# Fitting a helical minibinder to nitroreductase

This site on nitroreductase mixes aromatic and aliphatic side chains with charged groups and exposed loop backbone. A binder has to cover the greasy parts without stranding polar groups away from water. All structures and outcomes here are model predictions, and experiments might show different effects on binding.

Target sequence: MALQGEYAPSTSDWARKQAETIEESGGTTGTSLNGMAVIVLTTVGAKSGKLRKSPLMRVEHDGEYLAVASLGGAPKNPQWYHNVVAHPEVDVRDGEQVGSYTAREISGAERDIWWERAVAAFPNYADYATKTSRVIPLFVLTPNN

Starting binder, 87 residues: QQEEEIDEVLEYAYEILYKIQESSSVVKRRKYKRQIKKELKKKLNNEELEFVIKELEEMVKSKKEQREFIFFILMQVIEEMLQDEDD

Each round makes substitutions in the reference, the best binder so far.

## Round 1: D87Q

The binder's terminal D87 lies against target G45 and S48, hydrogen-bonds to S48 and the A46 backbone, and forms a salt bridge with R52. Glutamine is predicted to be harmless, and the reference stands. Q87 only grazes the target, but binder D86 picks up contacts with target G45, A46 and K47, which may compensate.

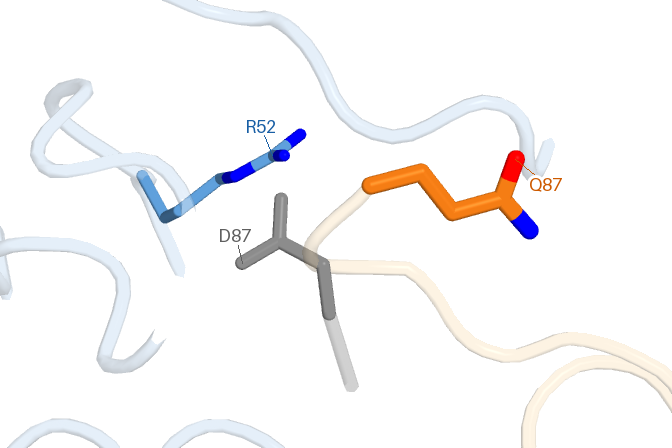
D87Q near target R52, with the old binder overlaid on the new pose; old side chains are gray, new ones orange and target residues blue. Dashes in these pictures mark polar contacts in a single prediction; the description keeps to bonds found in a majority of the models.

## Round 2: D7T

D7, in the binder's first helix, brushes target T11 and S12. The substitution is predicted to be neutral and is not kept. T7 makes no lasting contact, and there was probably little to lose.

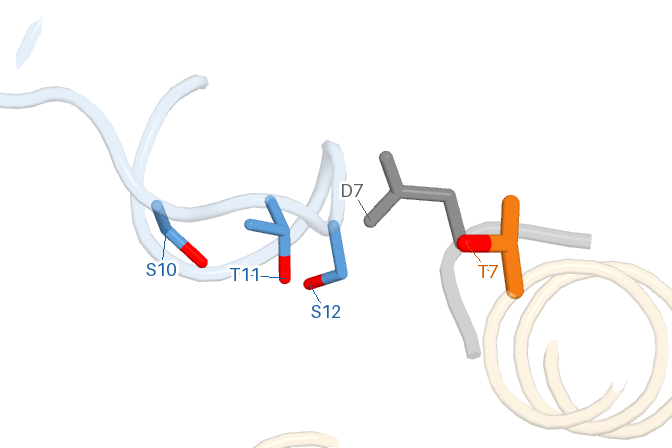
D7T beside target S10, T11 and S12.

## Round 3: D84P and D86E

In the binder's tail, D84 skims target Q79, while D86 rests on target K47 and forms a salt bridge with it. Together the substitutions are predicted to be harmless, leaving the reference unchanged. The salt bridge goes, but new backbone hydrogen bonds, from binder P84 to target Q79 and binder D87 to target K47, may offset it.

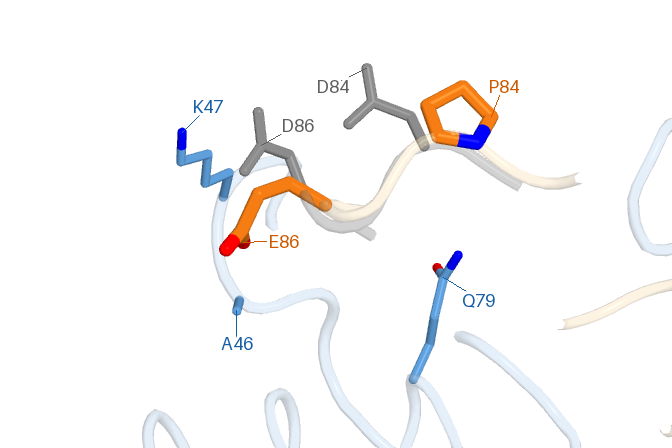
D84P and D86E with target A46, K47 and Q79.

## Round 4: E11S

Binder E11, in helix 1, hardly reaches target T11. Serine makes no appreciable predicted difference and is set aside. It stays just as peripheral, although binder F71 loses its contact with target W14.

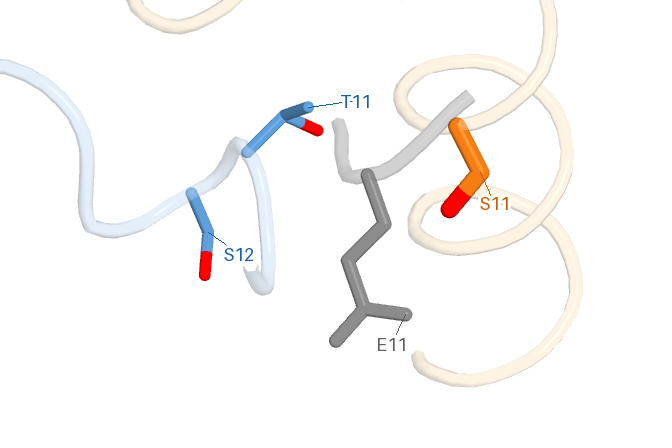
E11S near target T11 and S12.

## Round 5: E55D

E55, in binder helix 3, forms a salt bridge with target K131. Shortening it is predicted to be harmless, with no gain to carry forward. D55 keeps the bridge, suggesting that either acid can reach the flexible lysine.

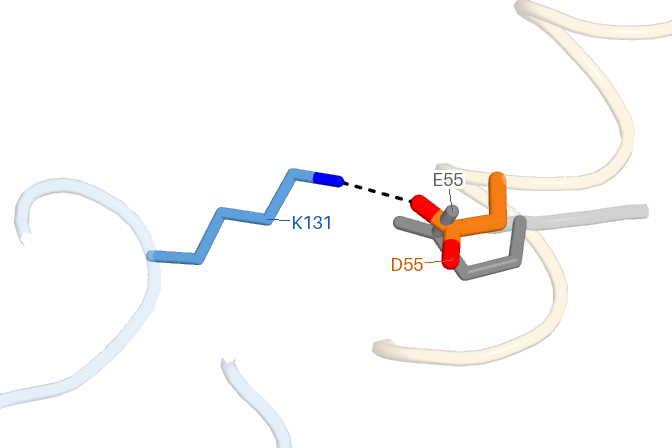
E55D opposite target K131.

## Round 6: E80Y

E80, in binder helix 4, nestles against target L71, P78 and Q79, with hydrogen bonds to K76 and the Q79 backbone. Tyrosine is predicted to be harmful and is dropped. Y80 touches target L71, K76 and Q79 but makes neither hydrogen bond, so the ring probably suits this loop less well than a carboxylate.

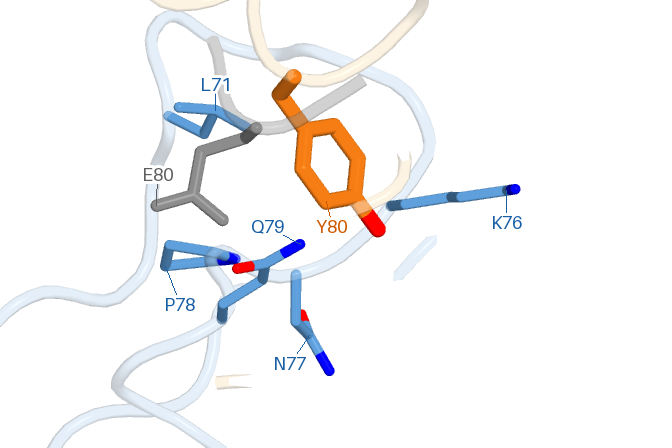
E80Y among target L71, K76, P78 and Q79.

## Round 7: E79I

Binder E79, also in helix 4, sits near the like-charged target D13. The predicted effect of isoleucine is neutral, so the reference stays. I79 removes the repulsion and touches target A15, but binder E80 loses its backbone hydrogen bond to target K76, perhaps cancelling any benefit.

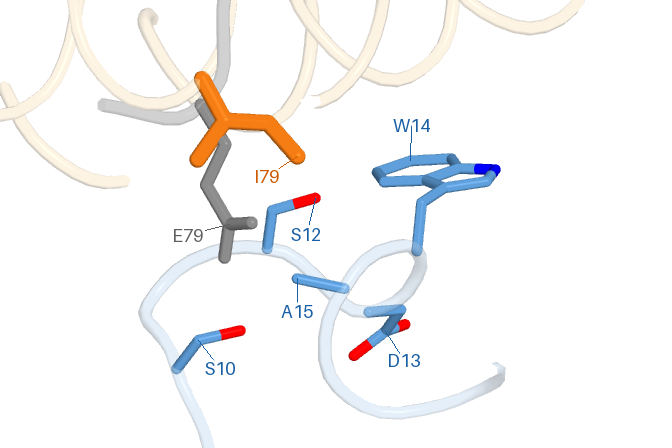
E79I near target D13 and A15.

## Round 8: F71E

F71, in binder helix 4, leans on target W14. Glutamate is predicted to be severely harmful and is rejected. The model finds no reliable binding arrangement. Since round 4 lost the same contact harmlessly, the likelier cause is a charge in nonpolar surroundings, or disturbed packing within the binder.

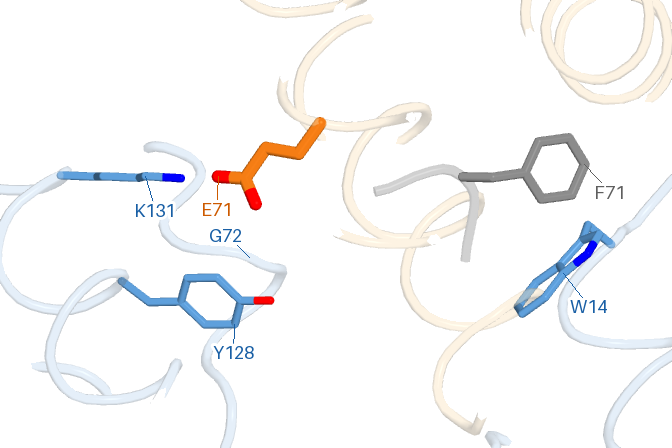
F71E overlaid on the reference pose, with target W14, G72, Y128 and K131.

## Round 9: F51T and D87H

Binder F51, in helix 3, covers target G73, A74, P75 and K131, while binder D87 holds the target's G45–S48 stretch and R52. This pair is predicted to be very harmful and is discarded. No trustworthy complex emerges. The tolerance of D87Q casts suspicion on losing the F51 ring, but the two effects are not separated.

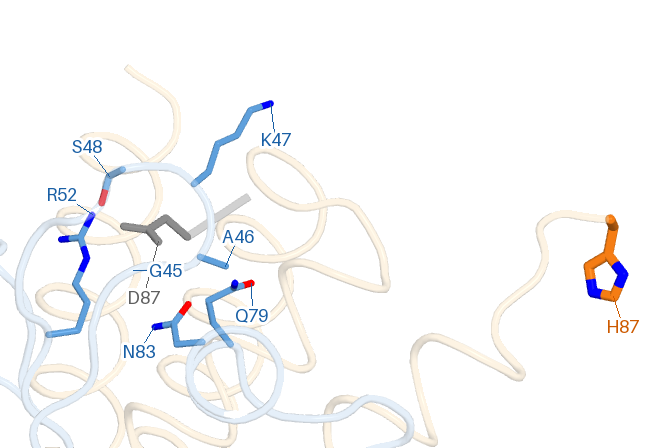
D87H overlaid on the reference pose, near target G45, A46, K47, S48 and R52.

## Round 10: F69I and Q83Y

F69, in binder helix 4, contacts target L33, F122, N124 and Y128; Q83, in the tail, grazes target Q79. The combination is predicted to be helpful and becomes the reference. I69 settles against target L33, M36 and F122, and Y83 reaches target T11. A better fit to the greasy patch or the added ring contact could be responsible, as neither substitution is tested alone.

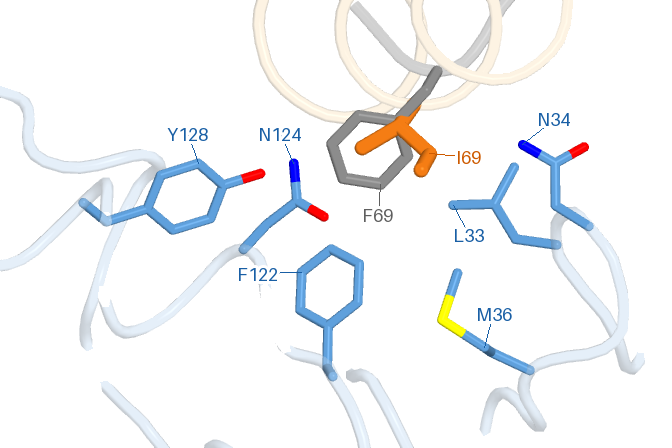
F69I among target L33, M36, F122, N124 and Y128.

## Round 11: M75D

Binder M75, in helix 4, lies against target W14. The prediction for aspartate is strongly harmful, and methionine stays. The binder can no longer be placed with confidence. A short, charged side chain probably covers the indole poorly, and aspartate is also a weak helix former.

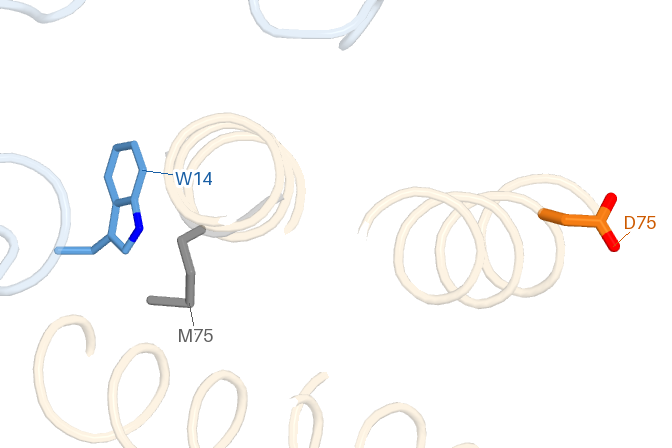
M75D overlaid on the reference pose beside target W14.

## Round 12: I73V

I73, in binder helix 4, rests on target Y128. Trimming it to valine is predicted to be helpful, and this variant takes over as the reference. V73 keeps that contact, and binder D87 now touches target Q79. The smaller group may seat the helix more comfortably, though the contacts do not clearly explain the gain.

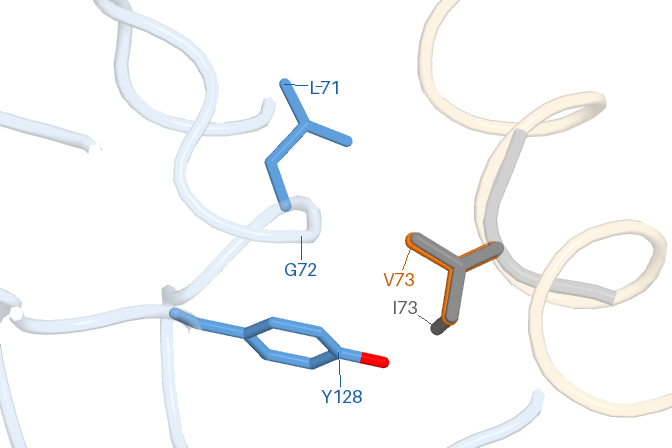
I73V with target L71, G72 and Y128.

## Round 13: F51W

Binder F51 now spans target G73, A74 and P75. Tryptophan is predicted to be highly harmful and is not adopted. Yet W51 keeps those contacts, adds target G72 and hydrogen-bonds to the G73 backbone. The contacts do not account for the loss; the larger ring may strain the fit.

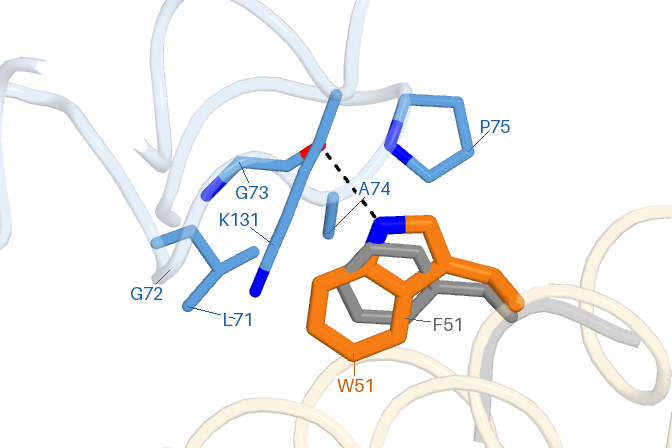
F51W against target G72, G73, A74 and P75.

## Round 14: F72L

F72, in binder helix 4, sits against target L33, P55 and M57. Leucine is predicted to be harmful, so the reference holds. The binder shifts, L72 meets target L3, W14 and L33, and binder I69 loses target L33. Leucine seems to lack the size or shape to hold the P55 and M57 surface.

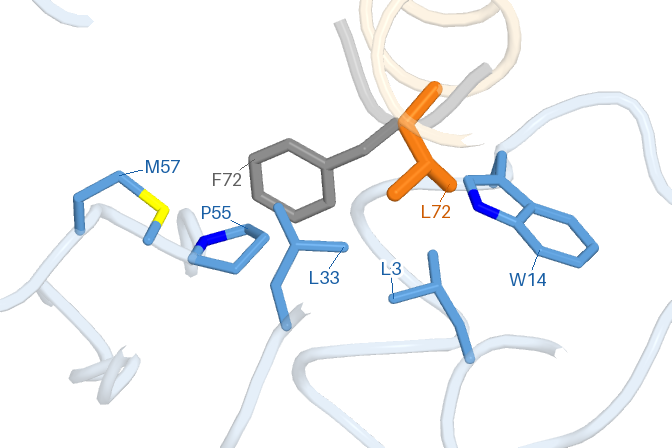
F72L with target L3, W14, L33, P55 and M57.

## Round 15: F72D

Aspartate replaces the same binder ring, which faces target L33, P55 and M57. Its predicted effect is severely harmful, and it is rejected. No dependable pose remains. Beyond the loss of bulk seen with leucine, this probably pushes a charge into a nonpolar patch.

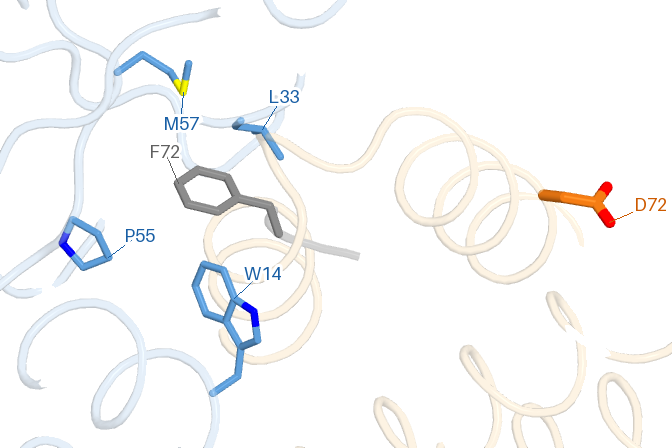
F72D overlaid on the reference pose, near target W14, L33, P55 and M57.

## Round 16: L10Y

Binder L10, in helix 1, has no persistent target contact in the current reference. Tyrosine is predicted to be helpful and is kept. Y10 lies on target A15 and hydrogen-bonds to its backbone, suggesting that a longer side chain with a polar tip bridges a gap that leucine leaves open.

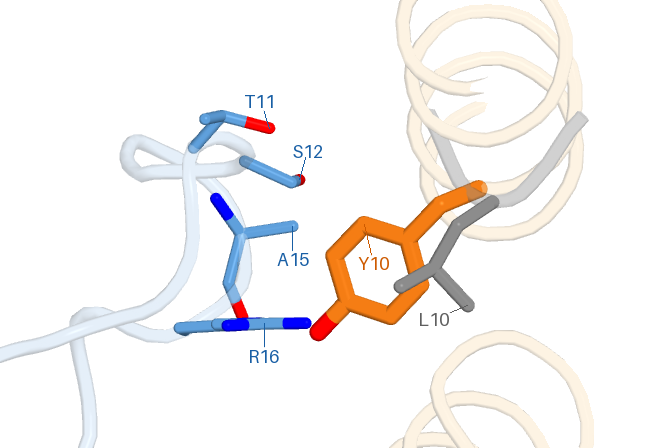
L10Y near target T11, S12, A15 and R16.

## The resulting design

The best design carries L10Y, F69I, I73V and Q83Y. It is predicted to be far better than the start, with a confidently modelled interface.

Final binder: QQEEEIDEVYEYAYEILYKIQESSSVVKRRKYKRQIKKELKKKLNNEELEFVIKELEEMVKSKKEQREIIFFVLMQVIEEMLYDEDD

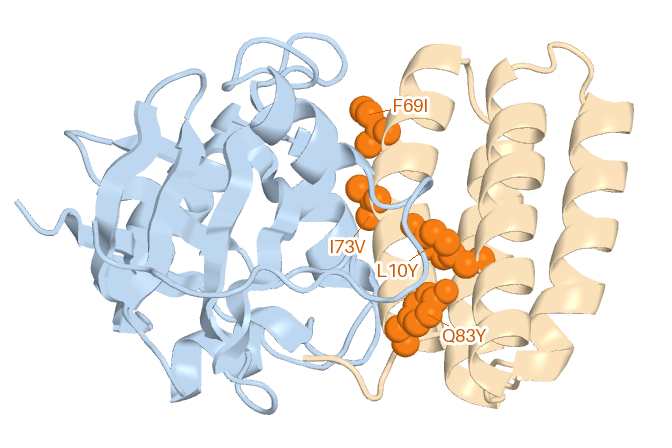
The final complex, with the target pale blue, the binder pale orange and the changed side chains as orange spheres.

## What this target wants

The predictions favor a nonpolar center on binder helix 4: phenylalanine at 72 against target L33, V38, P55 and M57, and valine at 73 against target Y128. Isoleucine at 69 fits target L33, M36 and F122, though its benefit is seen only alongside binder Y83. Binder F71 and M75 are best left nonpolar, even though neither is among the final contacts.

Around this center, the models favor binder F51 on the target's G73–P75 loop, and polar groups that meet target backbone: binder Y10 at A15 and binder E80 at Q79. Either acid at binder 55 can pair with target K131, while binder positions 7, 11, 79, 84, 86 and 87 accept some change.

The substitutions predicted to be worth avoiding are acids at binder 71, 72 or 75, leucine at 72, tryptophan at 51, tyrosine at 80, and F51T combined with D87H.